Mutating a minibinder against a YlbF family regulator

The binder covers an almost entirely helical surface of a YlbF family regulator from unclassified Bacillota, where aromatic and aliphatic side chains lie among polar and charged ones. All structures and binding outcomes here are computed predictions, not experimental measurements.

Target sequence: MDDLQNQTVEFVEQIKKSDVYINFLQSKKNLALKPNLSAQFDEFRKSCFEIQLGHNYGYYNCYEQLVNLKNANDELLSHSLVKEFMEDEIKMTKLIWEIFNHLVEEIEFDVDFLE

Starting sequence of the 84-residue binder: MSVYERVLEAARRGDEDELDRLYEEVKRASLRDAMEFLDAANEILREIENIDVKRKLFGLASTVRVDMNLENPGVPVPFDLSVL

The two are predicted to dock like this:
Amino acid sequence: MDDLQNQTVEFVEQIKKSDVYINFLQSKKNLALKPNLSAQFDEFRKSCFEIQLGHNYGYYNCYEQLVNLKNANDELLSHSLVKEFMEDEIKMTKLIWEIFNHLVEEIEFDVDFLE
Amino acid sequence: MSVYERVLEAARRGDEDELDRLYEEVKRASLRDAMEFLDAANEILREIENIDVKRKLFGLASTVRVDMNLENPGVPVPFDLSVL
Repeated sequence: MDDLQNQTVEFVEQIKKSDVYINFLQSKKNLALKPNLSAQFDEFRKSCFEIQLGHNYGYYNCYEQLVNLKNANDELLSHSLVKEFMEDEIKMTKLIWEIFNHLVEEIEFDVDFLE
Repeated sequence: MSVYERVLEAARRGDEDELDRLYEEVKRASLRDAMEFLDAANEILREIENIDVKRKLFGLASTVRVDMNLENPGVPVPFDLSVL
């Protein structure tokens, strides 16, 4: 038990040494130095999720609404700090999802009952 | 064929029914299949000219992203805005 917990801590430390994590942390800090810009971006992301959630419930197709939202926020999304953070966050989130998928594949939970 | 390759092929053909079938498979399948669906969608959406196919694939990808995020609220799901 203690050995597996130590190995888990060491694994996380290796992730934190990666370029993907270092870049993500740096661009996150850089964006945070501009709190008004950061707040605008947070509102944009919330709106994106809410539009996609409405699509899931069958209210509308989200494509044109997201095109319109993106176009309405062109100045925000063109800001270098926002662009850099979006790029770095995508890479960091892809890494986390790849790690999670690897764990699930190797454990081989029996999930046939969920059909 | 991988989920990735099947999405690309269906989208290039404009086969909306196959895209729906692929989504239903991904919804019930592994996280790898969901990730491949999203990767393929992000690749092909920029080149789709038929708006009905584009709306279909984008909407299905949106549903995959929301499902992944709702199931795992501590981790954002990648969303590449350049496909819009």

Initially, the binder's third helix lies against target Trp97 and Asn101, and its fourth runs past target Tyr63 and Gln52. Its C-terminal loop reaches from target Trp97 to Lys70. Each design is compared with the parent sequence, the best one found up to that point.

(1) For binding to the target, R55T with R65A is predicted to be highly detrimental. In the fourth helix, Arg55 forms a salt bridge with target Glu64 and Arg65 hydrogen-bonds to target Gln52. Thr55 keeps only the packing against target Tyr63, and Ala65 makes no lasting contact. The shorter side chains probably cannot reach these polar partners, though the cost cannot be divided between them.

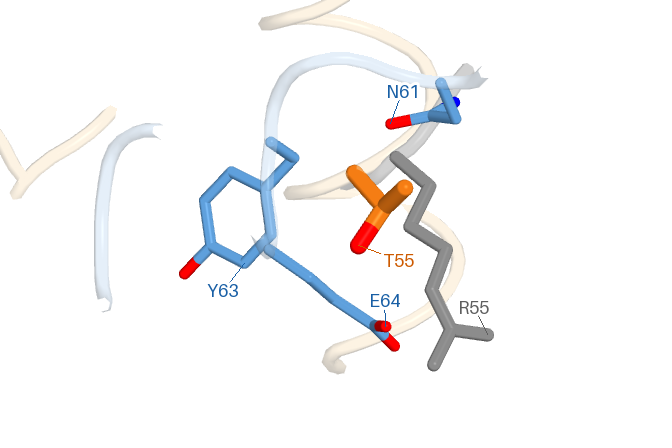
R55T beside target Asn61, Tyr63 and Glu64, with the old side chain gray, the new one orange and target residues blue. In every panel, a dashed line is a polar contact in that particular model; the description keeps to bonds found in a majority of the models.

(2) With K54F and V66N, the modelled binder grips the target worse. Phe54 lies against target Tyr63 just as the lysine does, but Asn66 keeps only target Asn56, giving up the valine's contacts with Gln52 and Leu53. An amide may suit this partly nonpolar site poorly. The whole binder also shifts toward the target's C-terminus, which obscures the cause.

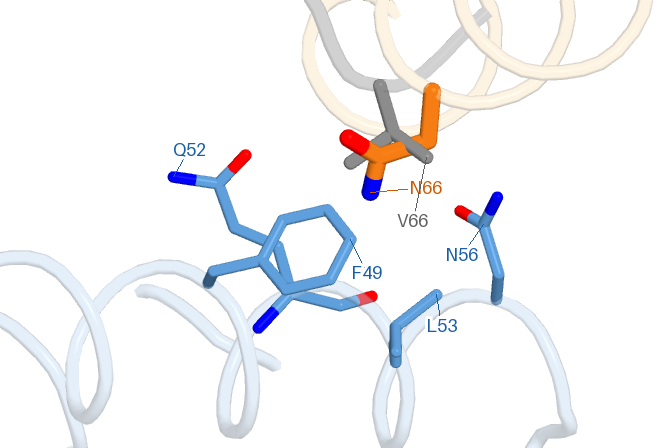
V66N with target Phe49, Gln52, Leu53 and Asn56.

(3) Modelling suggests that, upon V66F and P76E, the binder loses much of its affinity. Phe66 touches the same target residues as the valine. In the loop, Pro76 rests on target Thr93 and makes a backbone hydrogen bond to Trp97, whereas Glu76 has only a backbone bond to Thr93. Removing the rigid proline may loosen the loop, although the bulk of Phe66 could also contribute.

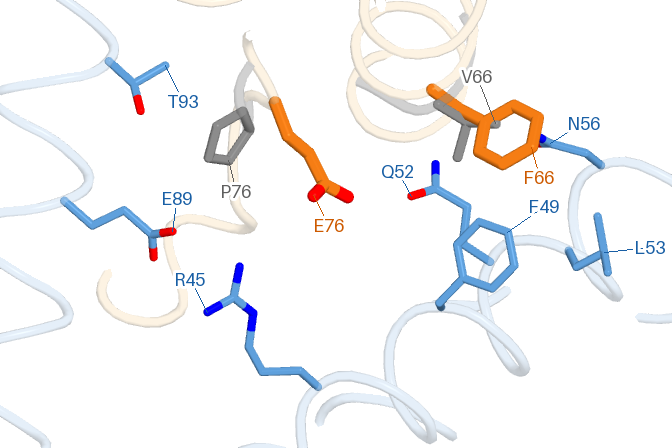
V66F and P76E among target residues including Phe49, Gln52, Leu53, Asn56 and Thr93.

(4) V75I is predicted to be neutral for binding. Either side chain at this loop position sits against target Ile96 and Trp97, so the extra carbon appears to fit without adding much. The parent sequence stays unchanged.

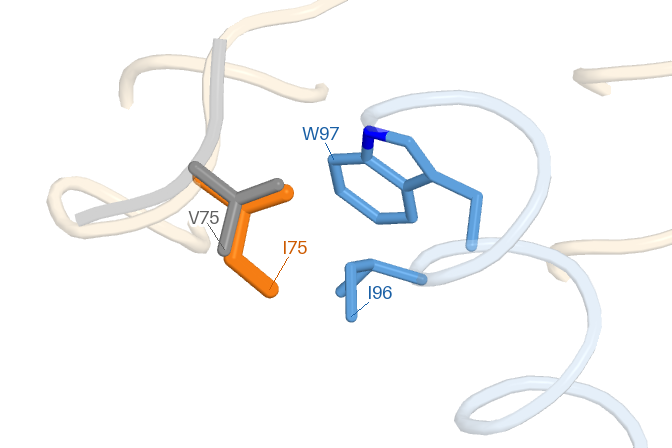
V75I next to target Ile96 and Trp97.

(5) With F79L, the binder is expected to grip the target better. In the loop, Phe79 touches target Cys48, Gln52 and Leu66, while Leu79 retains only Leu66. However, binder Pro78 trades target Lys94 for Glu89 and Ile90, and binder Asp80 also reaches Ile90. A smaller hydrophobic residue may let the loop settle more comfortably. F79L enters the parent sequence.

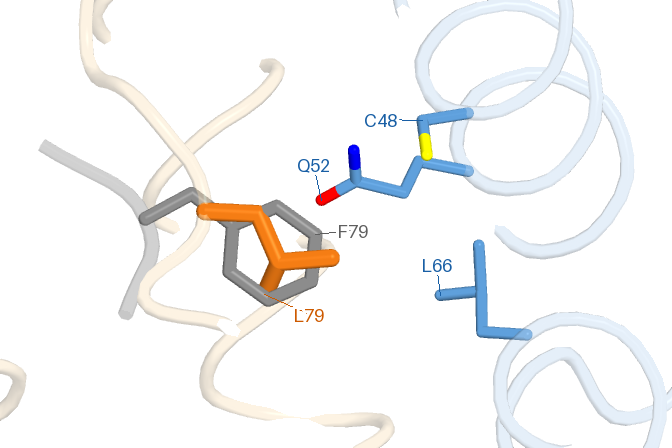
F79L with target Cys48, Gln52 and Leu66.

(6) Upon R32T, the binder retains its predicted affinity. In the third helix, the arginine's salt bridge to target Glu105 gives way to threonine hydrogen bonds with target Asn101 and Glu105, and the backbone bond to Asn101 persists. The new bonds plausibly compensate for the lost charge pair. The mutation is not kept.

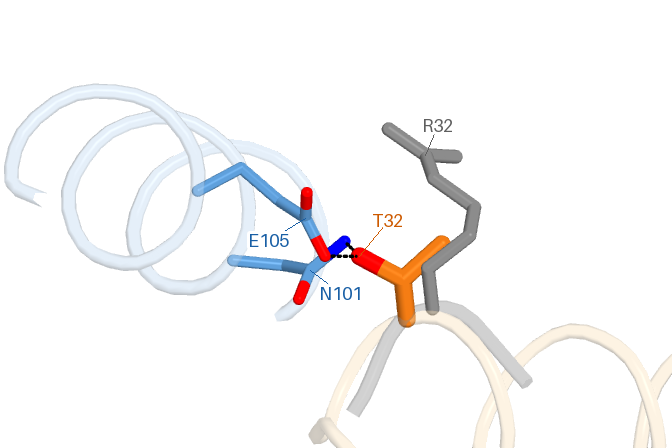
R32T facing target Asn101 and Glu105.

(7) For binding, E71A is computed to be neutral. Neither glutamate nor alanine at this fourth-helix position makes sustained contact with the target, which probably explains the indifference. The parent sequence keeps Glu71.

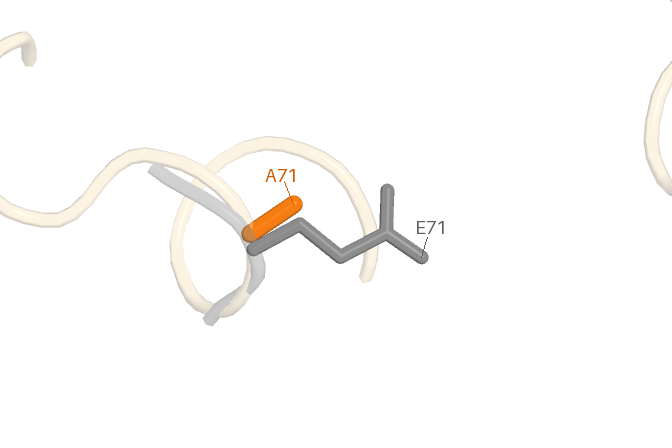
E71A, with no target residue near enough to be drawn.

(8) With L31V and L79Q, the predicted grip is far weaker. In the third helix, Val31 keeps the leucine's contacts with target Trp97 and Phe100 but loses Asn101. Gln79 exchanges packing on target Leu66 for a hydrogen bond to Gln52. That bond may be poor payment for a hydrophobic contact, but either mutation could be responsible.

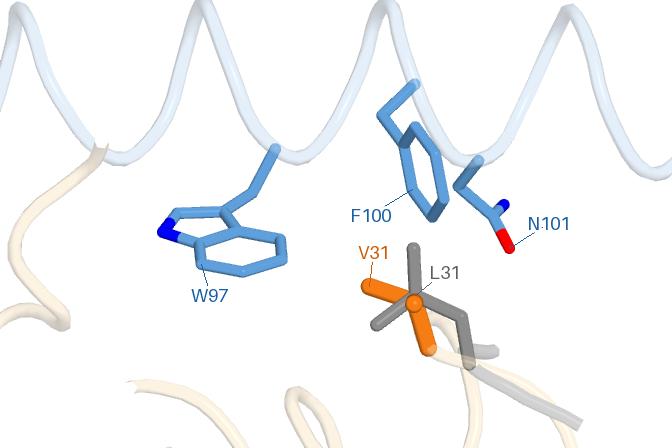
L31V against target Trp97, Phe100 and Asn101.

(9) Modelling suggests that, upon V75I and L81V, the binder gains affinity. Ile75 again meets target Ile96 and Trp97. Further along the loop, Val81 loses the leucine's contact with target Leu77 but keeps Phe44, Met86 and the backbone hydrogen bond to Lys70. Since V75I alone is neutral in an earlier parent sequence, L81V is the likelier contributor, though the contacts do not explain the gain. Both are carried forward.

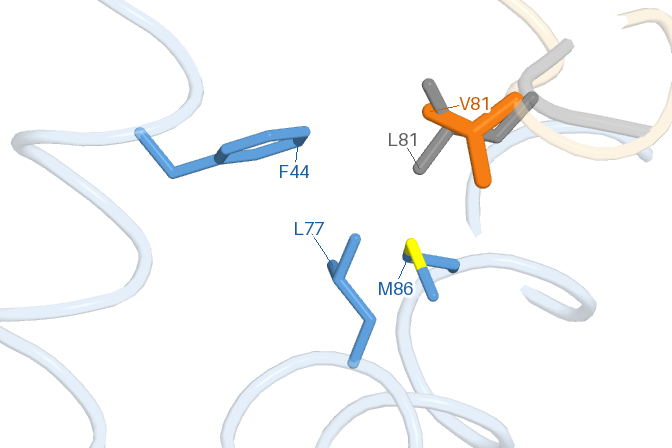
L81V with target Phe44, Leu77 and Met86.

(10) For binding, S62Q with I75L is predicted to be strongly detrimental. Ser62, in the fourth helix, only grazes the target, whereas Gln62 hydrogen-bonds to target Gln52 and presses against His55 and Cys62. Leu75 keeps target Trp97 but swaps Ile96 for Phe100, and binder Val81 loses its backbone bond to target Lys70. Crowding at position 62 or altered branching at 75 may disturb the fit.

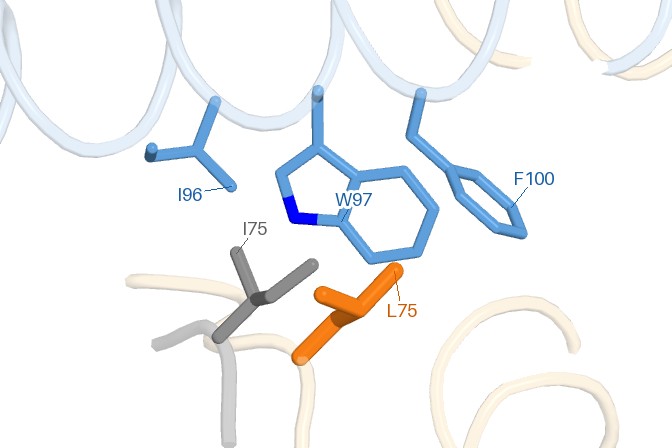
I75L near target Ile96, Trp97 and Phe100.

(11) With N69Q, the modelled binder grips the target about the same. Both amides rest on target Phe49 from the fourth helix. Elsewhere, binder Asp20 and Tyr23 reach target Tyr60 and Tyr59, respectively, while binder Leu31 loses its contacts, changes that may offset each other. The parent sequence is retained.

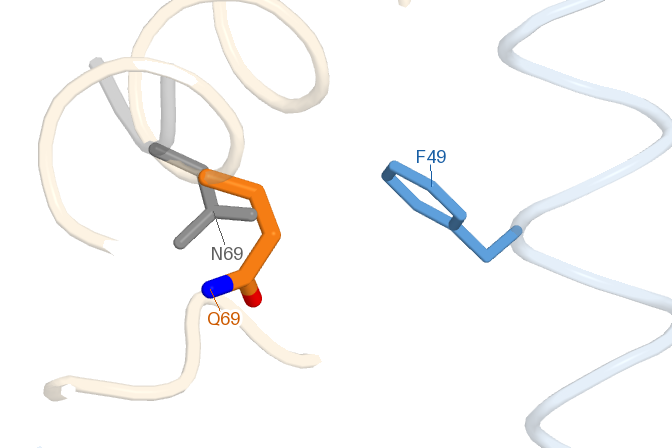
N69Q beside target Phe49.

(12) Upon N69Q and S82D, the binder gains predicted affinity. Gln69 still lies on target Phe49. In the loop, Ser82 has no stable contact, while Asp82 just brushes target Lys70, and binder Leu84 gains a backbone hydrogen bond to target Tyr63. Because N69Q alone is neutral in the same parent sequence, S82D makes the difference, at least alongside Gln69, perhaps through attraction to the lysine's positive charge. Both join the parent sequence.

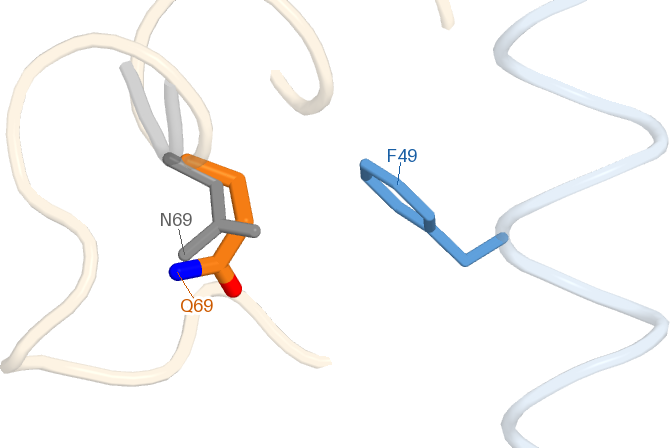
N69Q and target Phe49 in the design that also carries S82D.

(13) F58V is predicted to be highly detrimental to binding. From the fourth helix, the Phe58 ring spans target Cys62, Tyr63 and Leu66, whereas valine reaches only Tyr63. This single mutation suggests that the hydrophobic patch needs a large side chain to cover it.

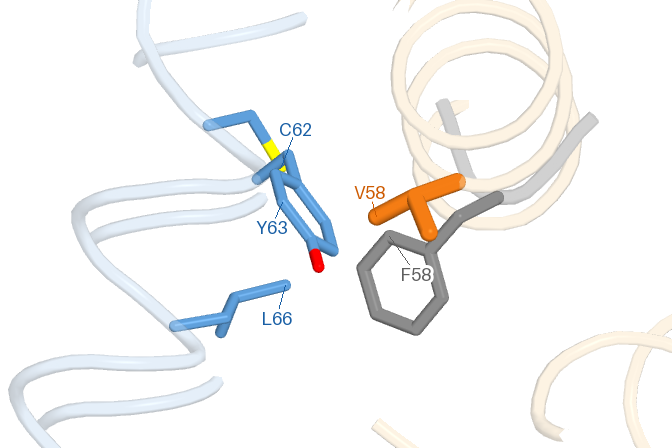
F58V against target Cys62, Tyr63 and Leu66.

(14) With V66I and D80W, the binder is expected to grip the target worse. Ile66 keeps the valine's contacts with target Phe49, Gln52 and Asn56 but loses Leu53. Trp80, like the aspartate, touches only target Ile90, and binder Leu31 loses its contacts. The added bulk finds no new partner and may unsettle the fit, though neither mutation is tested alone.

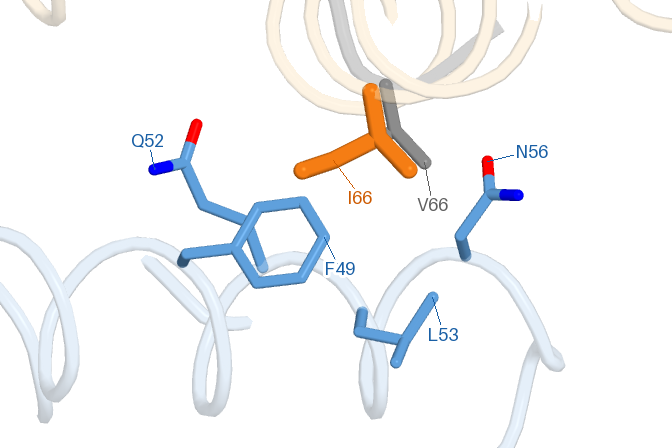
V66I with target Phe49, Gln52, Leu53 and Asn56.

(15) Modelling suggests that, upon L79N and L84I, the binder loses a great deal of affinity. Leu79, which in this parent sequence lies against target Cys48 and Leu66, becomes an asparagine that merely skims target Arg45 and Ile90. At the C-terminus, Ile84 keeps target Tyr63, Leu66 and Val67 but loses the leucine's Lys70 contact and backbone bond to Tyr63. Both changes plausibly weaken the loop's hold.

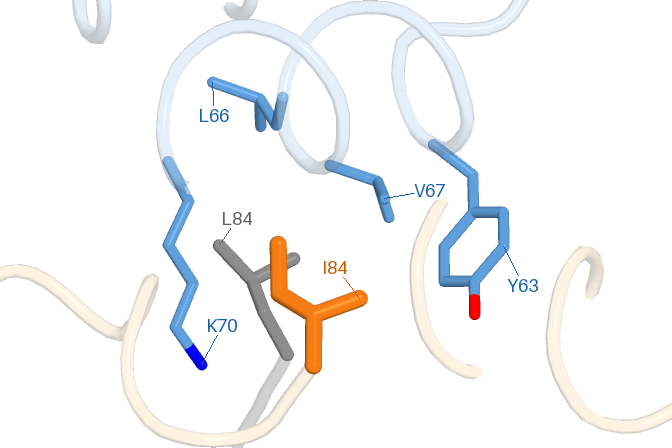
L84I among target Tyr63, Leu66, Val67 and Lys70.

(16) For binding, E16L is predicted to be neutral. This second-helix position has no persistent target contact with either side chain. The backbone bond between binder Leu84 and target Tyr63 disappears, so it seems dispensable. The mutation is not adopted.

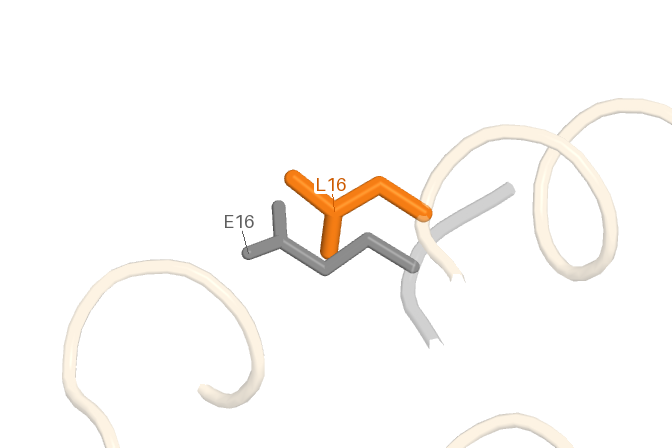
E16L, with no target residue within drawing range.

(17) With R55L and L79Y, the computed grip is far weaker. Leu55 retains target Tyr63 but loses the arginine's contact with Asn61 and salt bridge to Glu64. Tyr79 leaves target Cys48 and Leu66 and only grazes Ile90, perhaps because it is too large for the leucine's place. Both losses echo earlier designs, but their shares are unknown.

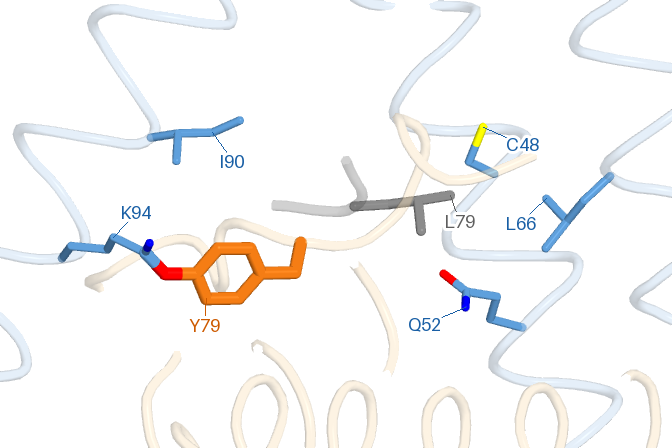
L79Y with target Cys48, Gln52, Leu66, Ile90 and Lys94.

The best design overall is design 12, carrying N69Q, V75I, F79L, L81V and S82D. It is predicted to bind far better than the starting binder, and its interface is modelled with confidence.

Final sequence: MSVYERVLEAARRGDEDELDRLYEEVKRASLRDAMEFLDAANEILREIENIDVKRKLFGLASTVRVDMQLENPGIPVPLDVDVL

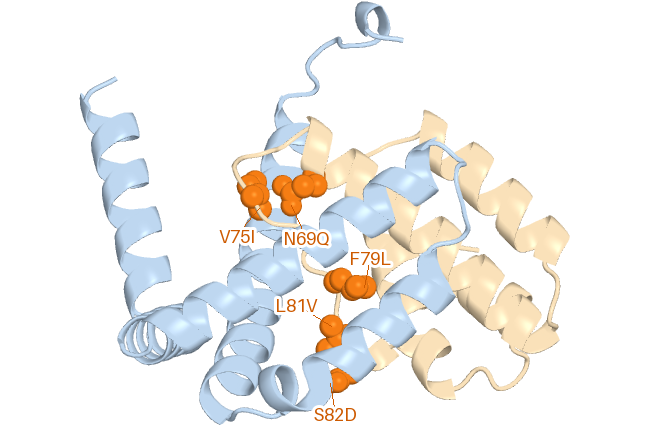
The final complex, with the target pale blue, the binder pale orange and side chains that differ from the start as orange spheres.

The predictions favor a large hydrophobic residue, here Phe58, over target Cys62, Tyr63 and Leu66, and leucine rather than phenylalanine at binder position 79, beside target Cys48 and Leu66. They also favor Val81 against target Phe44 and Met86, in combination with Ile75, and an acidic residue at 82 near target Lys70. The best design covers target Trp97 with Leu31, Met35, Ile75 and Pro76, and target Val67 with Leu84. On evidence from paired mutations only, the predictions favor keeping Arg55 opposite target Glu64, Arg65 and a small Ser62 by target Gln52, Val66 against target Leu53, and proline at 76.

Binder positions 16, 32, 69 and 71 tolerate the substitutions tried. The changes to avoid are shrinking Phe58 and, less certainly, removing the charge at 55 or placing polar or aromatic side chains at 66 or 79. Modelled binding on this surface seems to depend more on how well each side chain fits than on how much of the target it touches.